The target is a bacterial UPF0033 domain-containing protein; the binder is a nanobody, and each chain is numbered sequentially from its first residue as shown.

Target sequence: MADSTADTHLQTLDARGLHCPLPLLRTKLKLAGMSAGEQLEVLASDAGAWGDIPAYLALSDHALVSREETPEGDYRFVIKALCEEDPS
Starting binder sequence: QVQLQESGGGLVQPGGSLRLSCAASGRTSSYYADSWFRQAPGKEREFVATAFSDIPHTFYADSVQGRFTVSRDNAKNTVYLQMNSLKPEDTAVYYCAIYDLLEEEEEYQYWGQGTQVTVSS

Here is the predicted structure of the unmutated complex.
Amino acid sequence: MADSTADTHLQTLDARGLHCPLPLLRTKLKLAGMSAGEQLEVLASDAGAWGDIPAYLALSDHALVSREETPEGDYRFVIKALCEEDPS
Amino acid sequence: QVQLQESGGGLVQPGGSLRLSCAASGRTSSYYADSWFRQAPGKEREFVATAFSDIPHTFYADSVQGRFTVSRDNAKNTVYLQMNSLKPEDTAVYYCAIYDLLEEEEEYQYWGQGTQVTVSS
């Protein structure tokens, strides 16, 4: 059950079952077509994605909103497209 | 049409080094990933390394991290794989491949024919 306000701008990329580097490549492709402020949910199962996707995002204009391991052992990322660089 | 030609494979002793080259021709896009894969006899093809056309960061399989370096020479349209500290388990046919991010395909679109690397005393 959803416990937050629905975000009609959230898109989902299901990359479960794909092996490195495809989850990263598909994420990069999908983000290139998105507008600033839109959010992308990425689902992955390859252990390499856990590190590769955040490492790519750190070099991009996109922001990692959350990264979590699901109860099934998959990985879930939420990404905000074309965000300002994180102030330190 | 994109065509890929690998070179630089050979026989080397454990601990040695080799540098592979992949010359690309016919590329019509500037938005892509250049990747190296390898396949040992009787095994599935596995990812080795990738470099992107638009960012300087490179990505590696855990088994080669710290030993292999991928790089590109844009003027020559060539990607390189520097392989150091080679081990017998690195023995494989090495392939270069291109993922063109503008063609909206879900798989690597272009593959070379491969170059054999053998690490043996």
């Amino acid at each position: 059950m959803a416990d937050s306000t629905a975000d009609t701008h959230l898109q989902t990329l299901d990359a479960r079952g794909l092996h490195c580097p495809l989850p990263l490549l598909r994420t990069k492709l999908k983000l290139a077509g998105m507008s600033a402020g839109e959010q992308l949910e990425v689902l992955a199962s390859d252990a390499g994605a856990w590190g590769d996707i955040p490492a790519y995002l750190a070099l991009s204009d996109h922001a990692l909103v959350s990264r979590e391991e699901t109860p099934e052992g998959d990985y879930r990322f939420v990404i905000k497209a074309l965000c300002e660089e994180d102030p330190s | 049409q994109v065509q890929l030609q690998e070179s630089g494979g050979g026989l080397v002793q454990p601990g040695g080094s080799l540098r592979l080259s992949c010359a690309a021709s016919g590329r019509t896009s500037s938005y892509y990933a250049d990747s190296w894969f390898r396949q040992a006899p009787g095994k599935e093809r596995e990812f080795v390394a990738t470099a992107f056309s638009d960012i300087p960061h490179t990505f590696y399989a855990d088994s080669v991290q710290g030993r292999f370096t991928v790089s590109r020479d844009n003027a020559k349209n060539t990607v390189y794989l520097q392989m150091n500290s080679l081990k017998p388990e690195d023995t494989a046919v090495y392939y270069c491949a291109i993922y063109d991010l503008l063609e909206e395909e879900e798989e690597y679109q272009y593959w070379g024919q491969g170059t054999q690397v053998t690490v043996s005393s």

Every structure and every binding outcome below comes from computer prediction, not from a laboratory measurement.

Problem: After E106Y + E107D, how well does this binder bind?

Solution: Probably about as well as before, so the starting sequence remains the working design. Both swaps sit in CDR3. Glu106 lies against the target's Arg26, and Tyr106 does the same. Glu107 has no steady partner, while Asp107 just grazes target Leu22. Binder Phe59 also picks up target Ala55. A plausible reading is that an aromatic ring can replace a carboxylate beside an arginine without much cost.

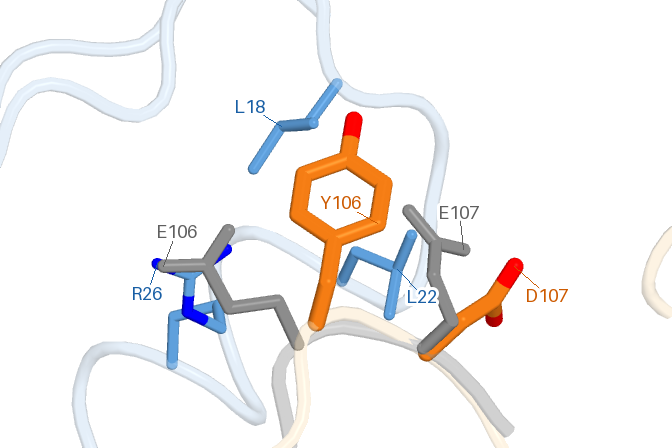
E106Y + E107D beside target Leu18, Leu22 and Arg26, with the old side chains in gray, the new ones in orange and the target's residues in blue. In every panel, a dashed line is a polar contact in that particular model; some don't hold up in repeat predictions, and the text doesn't count them.

Problem: Give me a call on E105W: keep, cut, or indifferent?

Solution: Indifferent; predicted binding is flat, and the working design is unchanged. Glu105, in CDR3, has no steady contact with the target. The much larger Trp105 makes only a glancing one, with Arg26. Elsewhere, binder Phe37 gains target Pro21 and Phe59 gains Ala55. The likely lesson is that size alone adds little where a side chain has no real surface to rest on.

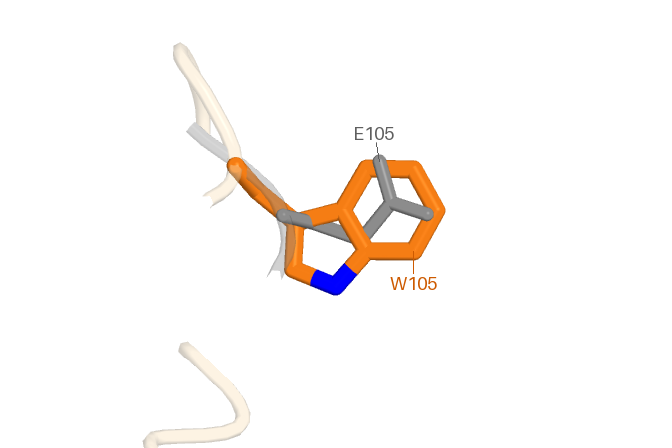
E105W in CDR3, with no target residue close enough to be drawn.

Problem: Explain whether the E105F variant gains or loses affinity for the target compared with the working design.

Solution: Neither; affinity is predicted to hold steady, and the swap is not carried forward. Glu105 touches nothing on the target consistently, and neither does Phe105. Losing the negative charge here seems to cost nothing, which agrees with the tryptophan mutant at this position.

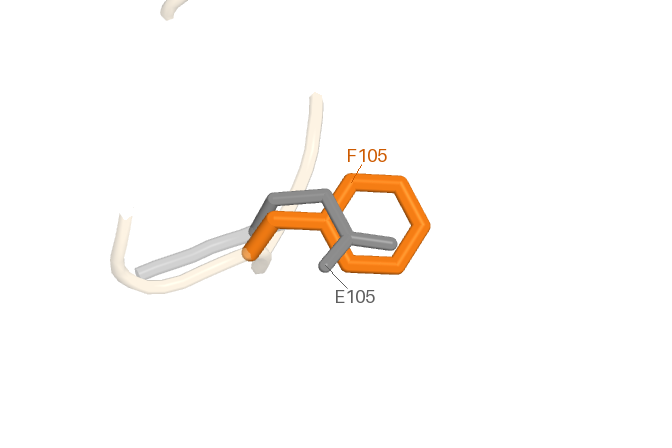
E105F in CDR3, again with no target residue near enough to be drawn.

Problem: After Y31F + F52Y + Y99M, how well does this binder bind?

Solution: Probably less well than before, so the working design stands. In that design Tyr31 (CDR1) rests on target Lys28, Phe52 (CDR2) covers Leu24, Leu25 and Lys28, and Tyr99 (CDR3) sits on Leu22 and Leu25. The mutant's predicted complex is too uncertain to say what replaces those contacts. One possible factor is the polar hydroxyl that F52Y brings to a largely greasy patch, but three swaps moved together and none can be singled out.

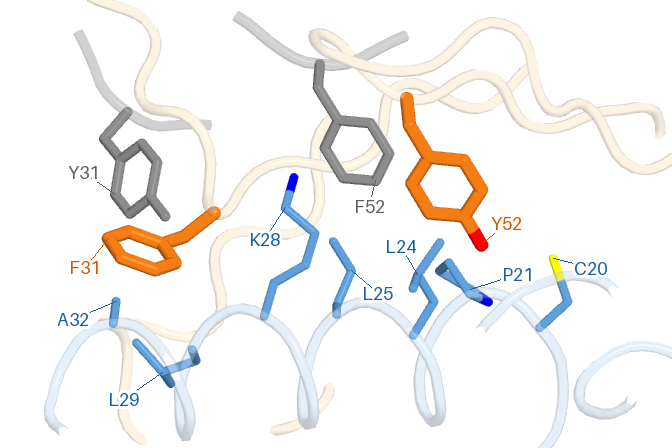
Y31F and F52Y near target Cys20, Pro21, Leu24, Leu25, Lys28, Leu29 and Ala32.

Problem: Give me a call on I55V + L101V + Y108L: keep, cut, or indifferent?

Solution: Cut; predicted binding worsens, and nothing changes in the working design. Ile55 (CDR2) touches target Tyr56, Leu101 (CDR3) touches Lys28, and Tyr108 (CDR3) covers Pro21 and Leu22. All three replacements are smaller, so lost contact surface is a reasonable suspicion. The new pose isn't reliable enough to confirm it, or to divide the blame.

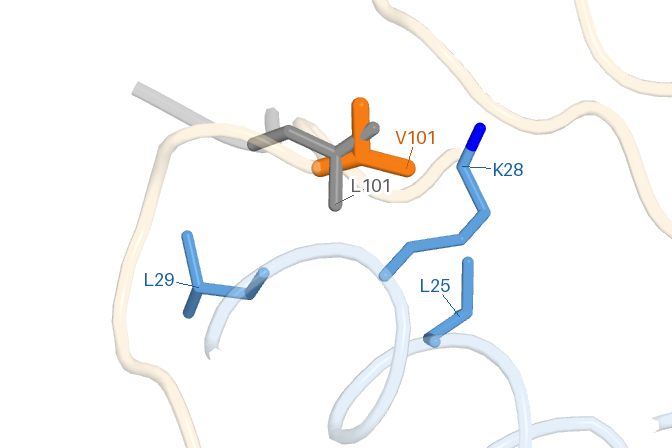
L101V near target Leu25, Lys28 and Leu29.

Problem: Explain whether the F52Y + F59R variant gains or loses affinity for the target compared with the working design.

Solution: It is predicted to lose a great deal of affinity, and the working design is kept. Both positions are in CDR2. Phe52 spans target Leu24, Leu25 and Lys28; Phe59 lies on Leu24 and Asp52. Arginine could in principle attract Asp52, but it also puts a charge beside a leucine, which may be the greater cost. The model gives no dependable placement for either new side chain, and the pair was not separated.

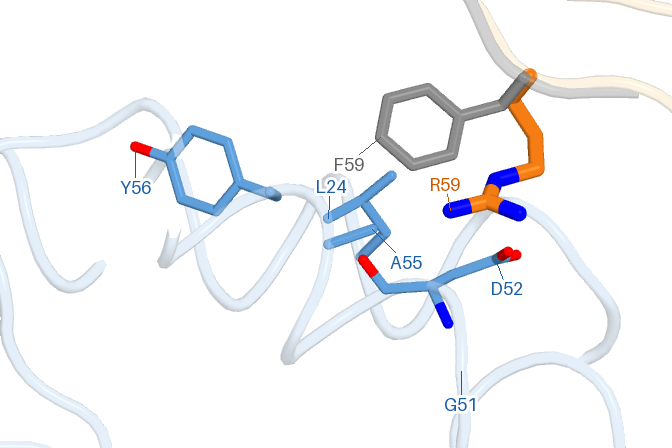
F59R laid onto the earlier design's pose, near target Leu24, Gly51, Asp52, Ala55 and Tyr56.

Problem: After Y31N, how well does this binder bind?

Solution: Probably about as well as before; the working design keeps its tyrosine. Tyr31, in CDR1, rests on target Lys28, and the shorter Asn31 only brushes it. Since that contact can shrink without a predicted penalty, it is probably a minor one.

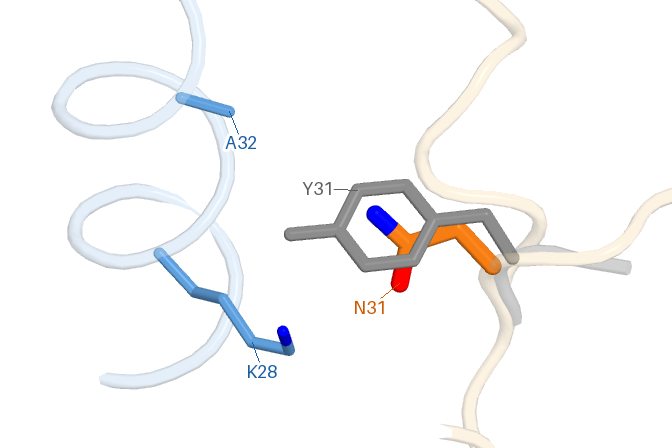
Y31N near target Lys28 and Ala32.

Problem: Give me a call on Y99R + E105M: keep, cut, or indifferent?

Solution: Cut; predicted binding worsens sharply, and the working design is untouched. Both swaps are in CDR3. Tyr99 sits on target Leu22 and Leu25, whereas Glu105 has no steady contact. Arginine would bring positive charge to a leucine surface that also has Arg26 nearby, a poor match on simple chemical grounds. Position 105 accepted two other replacements, which points suspicion at Arg99, though methionine was never tried there alone. The mutant's pose is unreliable.

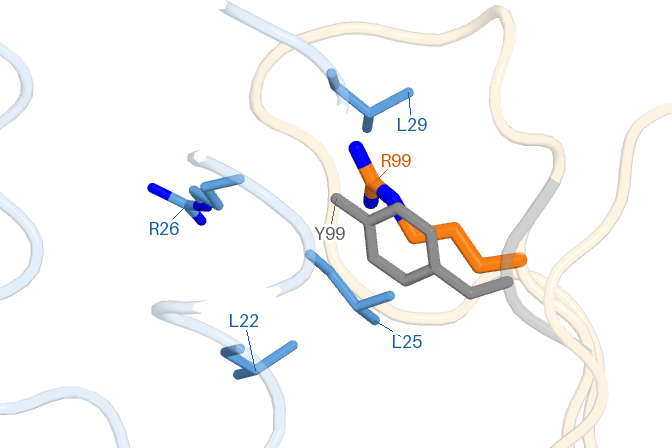
Y99R near target Leu22, Leu25, Arg26 and Leu29.

Problem: Explain whether the H57Y variant gains or loses affinity for the target compared with the working design.

Solution: Neither; affinity is predicted to be conserved, and His57 stays. This CDR2 histidine touches target Leu59. Tyr57 keeps that contact and adds Leu24 and Ala55, while neighboring Phe59 gains Cys20 and Pro21. The contacts alone don't explain why so many additions bring no predicted benefit.

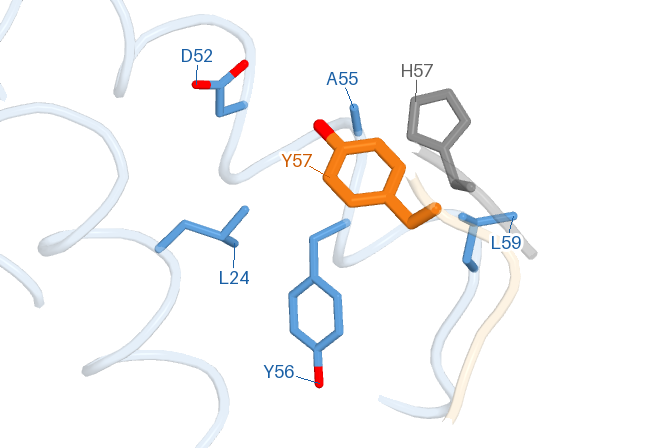
H57Y near target Leu24, Asp52, Ala55, Tyr56 and Leu59.

Problem: After F52E + Y99Q, how well does this binder bind?

Solution: Probably far less well than before, so neither swap is kept. Phe52 (CDR2) covers target Leu24, Leu25 and Lys28, and Tyr99 (CDR3) covers Leu22 and Leu25. Both aromatic rings give way to polar side chains, one of them charged. Glu52 might have paired with Lys28, but the likelier story is that leucines make poor company for it. The predicted pose is too loose to show where either side chain goes.

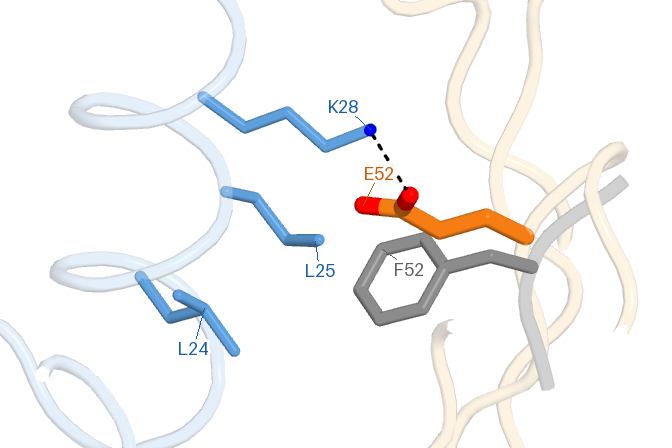
F52E near target Leu24, Leu25 and Lys28.

Problem: Give me a call on I55P + Y99W + E106A: keep, cut, or indifferent?

Solution: Cut; predicted binding falls steeply, and the working design carries on as it was. Ile55 (CDR2) contacts target Tyr56, Tyr99 (CDR3) contacts Leu22 and Leu25, and Glu106 (CDR3) contacts Arg26. Proline restricts the backbone and alanine removes most of a side chain, so either could hurt; the bulkier Trp99 may not fit. With no trustworthy pose, the cause stays open.

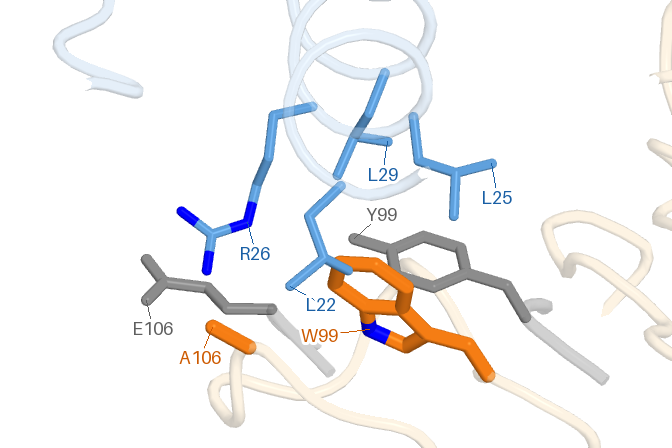
Y99W and E106A near target Leu22, Leu25, Arg26 and Leu29.

Problem: Explain whether the D54P + Y99P variant gains or loses affinity for the target compared with the working design.

Solution: It is predicted to lose affinity heavily, and both original residues stay. Asp54, in CDR2, forms a salt bridge with target Lys28; Tyr99, in CDR3, lies on Leu22 and Leu25. Proline can supply neither the charge nor the aromatic ring. That probably matters, but the swaps came as a pair and the resulting arrangement is unclear.

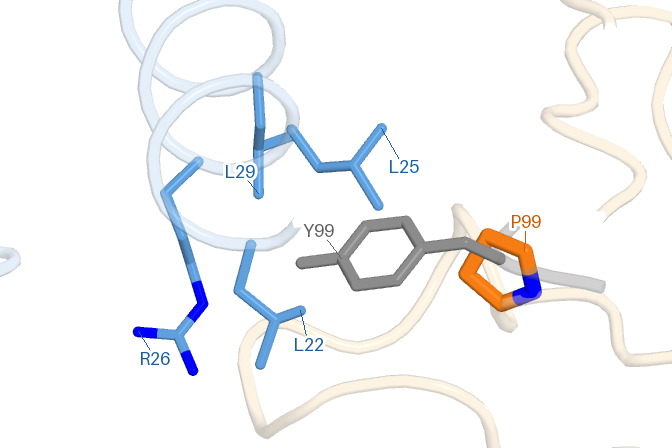
Y99P laid onto the earlier design's pose, near target Leu22, Leu25, Arg26 and Leu29.

Problem: After D54S, how well does this binder bind?

Solution: Probably far less well than before; Asp54 remains in the working design. This time the CDR2 position is tested alone. Aspartate pairs with target Lys28 in a salt bridge, and serine, being uncharged, cannot. Losing that charge pair is the likely reason for the large predicted drop, even though the mutant's own pose is uncertain.

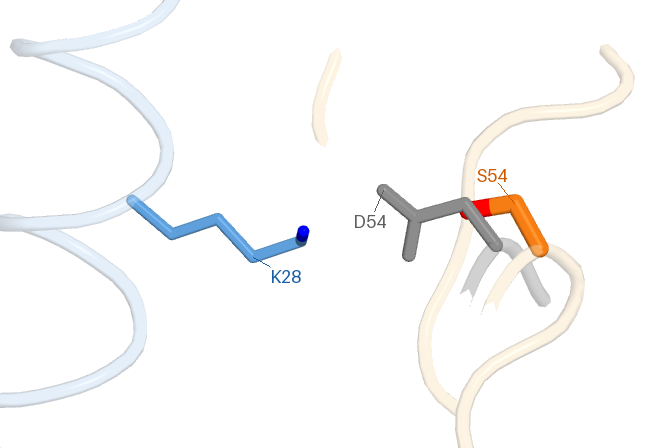
D54S laid onto the earlier design's pose, near target Lys28.

Problem: Give me a call on Y31K + I55L + E106Y: keep, cut, or indifferent?

Solution: Indifferent; predicted binding is flat, and none of the three is adopted. In CDR1, Lys31 loses Tyr31's contact with target Lys28, as expected of two like charges. In CDR2, Leu55 stays on Tyr56 just as Ile55 does. In CDR3, Tyr106 still rests on Arg26, and its backbone now hydrogen-bonds to that residue. Binder Phe59 also gains Ala55. Small gains and losses may be cancelling out.

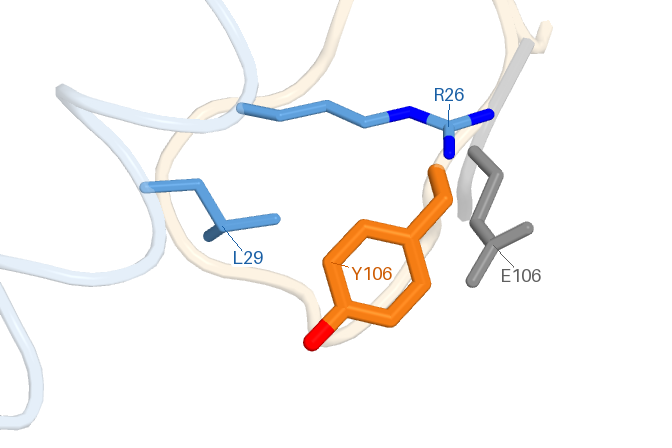
E106Y near target Arg26 and Leu29.

Problem: Explain whether the F59W + L101M + Y108F variant gains or loses affinity for the target compared with the working design.

Solution: It is predicted to gain affinity, and all three swaps enter the working design. In CDR2, Phe59 touches target Leu24 and Asp52; Trp59 keeps both and adds Tyr56 and Leu59. In CDR3, Met101 holds Lys28 and adds Leu29, while Phe108 holds Pro21 and Leu22 and adds Leu25. Framework Phe37 also reaches Pro21. Broader nonpolar contact is the likely theme, with the credit shared.

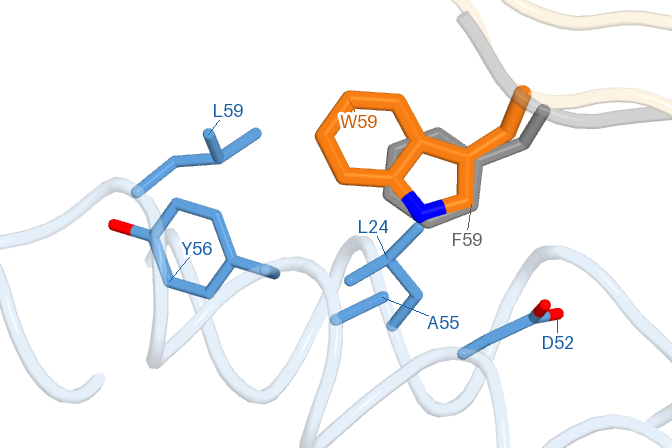
F59W near target Leu24, Asp52, Ala55, Tyr56 and Leu59.

Problem: After T28L, how well does this binder bind?

Solution: Probably better than before, so Leu28 joins the working design. This CDR1 residue has no steady contact with the target either as threonine or as leucine. The contacts therefore don't explain the gain; an indirect effect within the binder is possible but not shown.

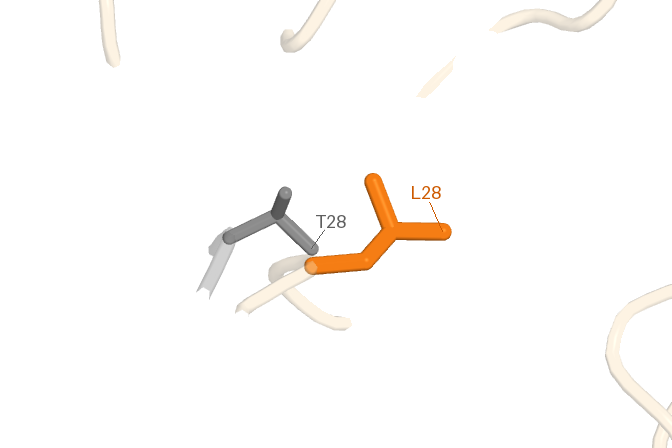
T28L in CDR1, with no target residue close enough to be drawn.

Problem: Give me a call on S35G + E104P: keep, cut, or indifferent?

Solution: Keep; predicted binding improves, and both swaps are carried forward. Ser35 (CDR1) only skims target Pro21, and Gly35 has no steady contact. Glu104 (CDR3) rests on Leu29, which Pro104 merely grazes. Binder Tyr99 gains Leu29, while Ala33 lets go of Leu25. That tally doesn't clearly account for the improvement, and the two swaps were not tested apart.

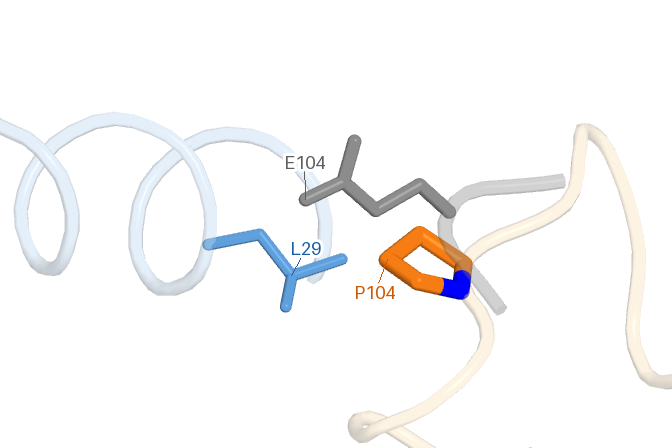
E104P near target Leu29.

Problem: Explain whether the F108Y variant gains or loses affinity for the target compared with the working design.

Solution: It is predicted to lose affinity, so Phe108 stays. This single swap restores the original CDR3 tyrosine. Phe108 covers target Pro21, Leu22 and Leu25; Tyr108 keeps Pro21 and Leu25 but drops Leu22. The added hydroxyl probably suits this greasy pocket less well than a plain ring.

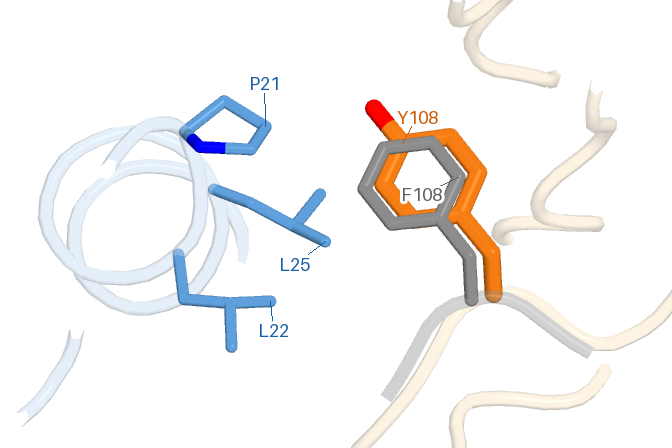
F108Y near target Pro21, Leu22 and Leu25.

Problem: After F52M + H57W + W59M, how well does this binder bind?

Solution: Probably far less well than before, and the working design is retained. All three swaps are in CDR2. Met52 keeps target Lys28 but loses Leu24 and Leu25. Trp57 holds Leu59 and adds Leu24 and Tyr56. Met59 gains Pro21 but gives up Tyr56, Leu59 and the hydrogen bond from Trp59's side chain to Asp52's backbone. Tyr99 also loses Leu29, despite new contacts from Tyr31, Ala33 and Pro104. Losing two aromatic rings may outweigh the gains, though no one swap is isolated.

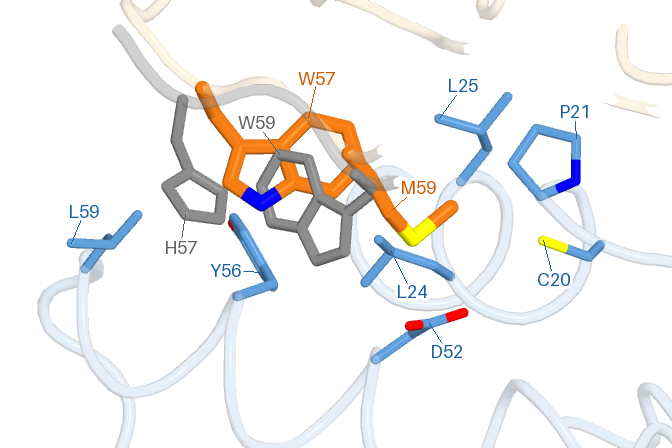
H57W and W59M near target Cys20, Pro21, Leu24, Leu25, Asp52, Tyr56 and Leu59.

The last working design is the best overall, predicted to bind far better than the start. It carries T28L + S35G + F59W + L101M + E104P + Y108F.

Final binder sequence: QVQLQESGGGLVQPGGSLRLSCAASGRLSSYYADGWFRQAPGKEREFVATAFSDIPHTWYADSVQGRFTVSRDNAKNTVYLQMNSLKPEDTAVYYCAIYDMLEPEEEFQYWGQGTQVTVSS

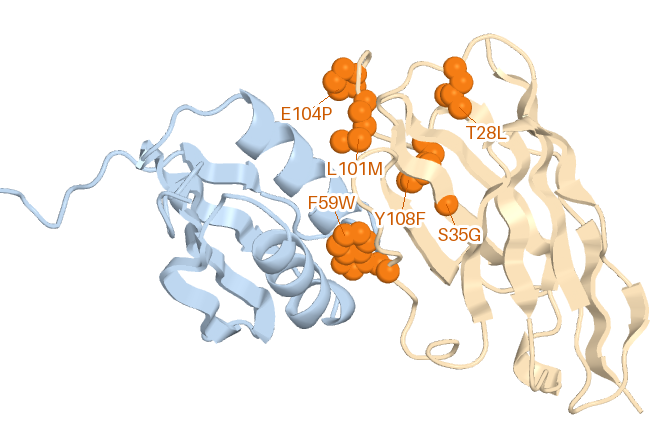
The whole final complex, with the target in pale blue, the binder in pale orange and the side chains that differ from the start as orange spheres.

What does this target want from a binder? The predictions favor nonpolar, mostly aromatic side chains over its leucine-rich surface, plus a negative charge placed at Lys28. Asp54 supplies that charge, and its loss alone is predicted to be very costly. Phe108 is the other position with clear single-swap support: phenylalanine is favored over tyrosine against Pro21, Leu22 and Leu25.

Phe52, Trp59 and Tyr99 appear to carry much of the remaining surface. Every mutant that alters Phe52 or Tyr99 is predicted to do worse, but always with other swaps alongside, so keeping these rings is prudent rather than proven. Trp59 and Met101 arrived in a favorable group. At position 55, leucine seems tolerated, while valine and proline appear only in losing combinations.

Positions 31 and 105 look forgiving, and His57 can become tyrosine without predicted harm. Position 106 accepts glutamate or tyrosine near Arg26; in the final design, Glu106 forms a salt bridge there. Leu28 is favored for reasons the contacts don't reveal. The main things to avoid are removing Asp54's charge and, more tentatively, putting charged or polar side chains at 52 or 99.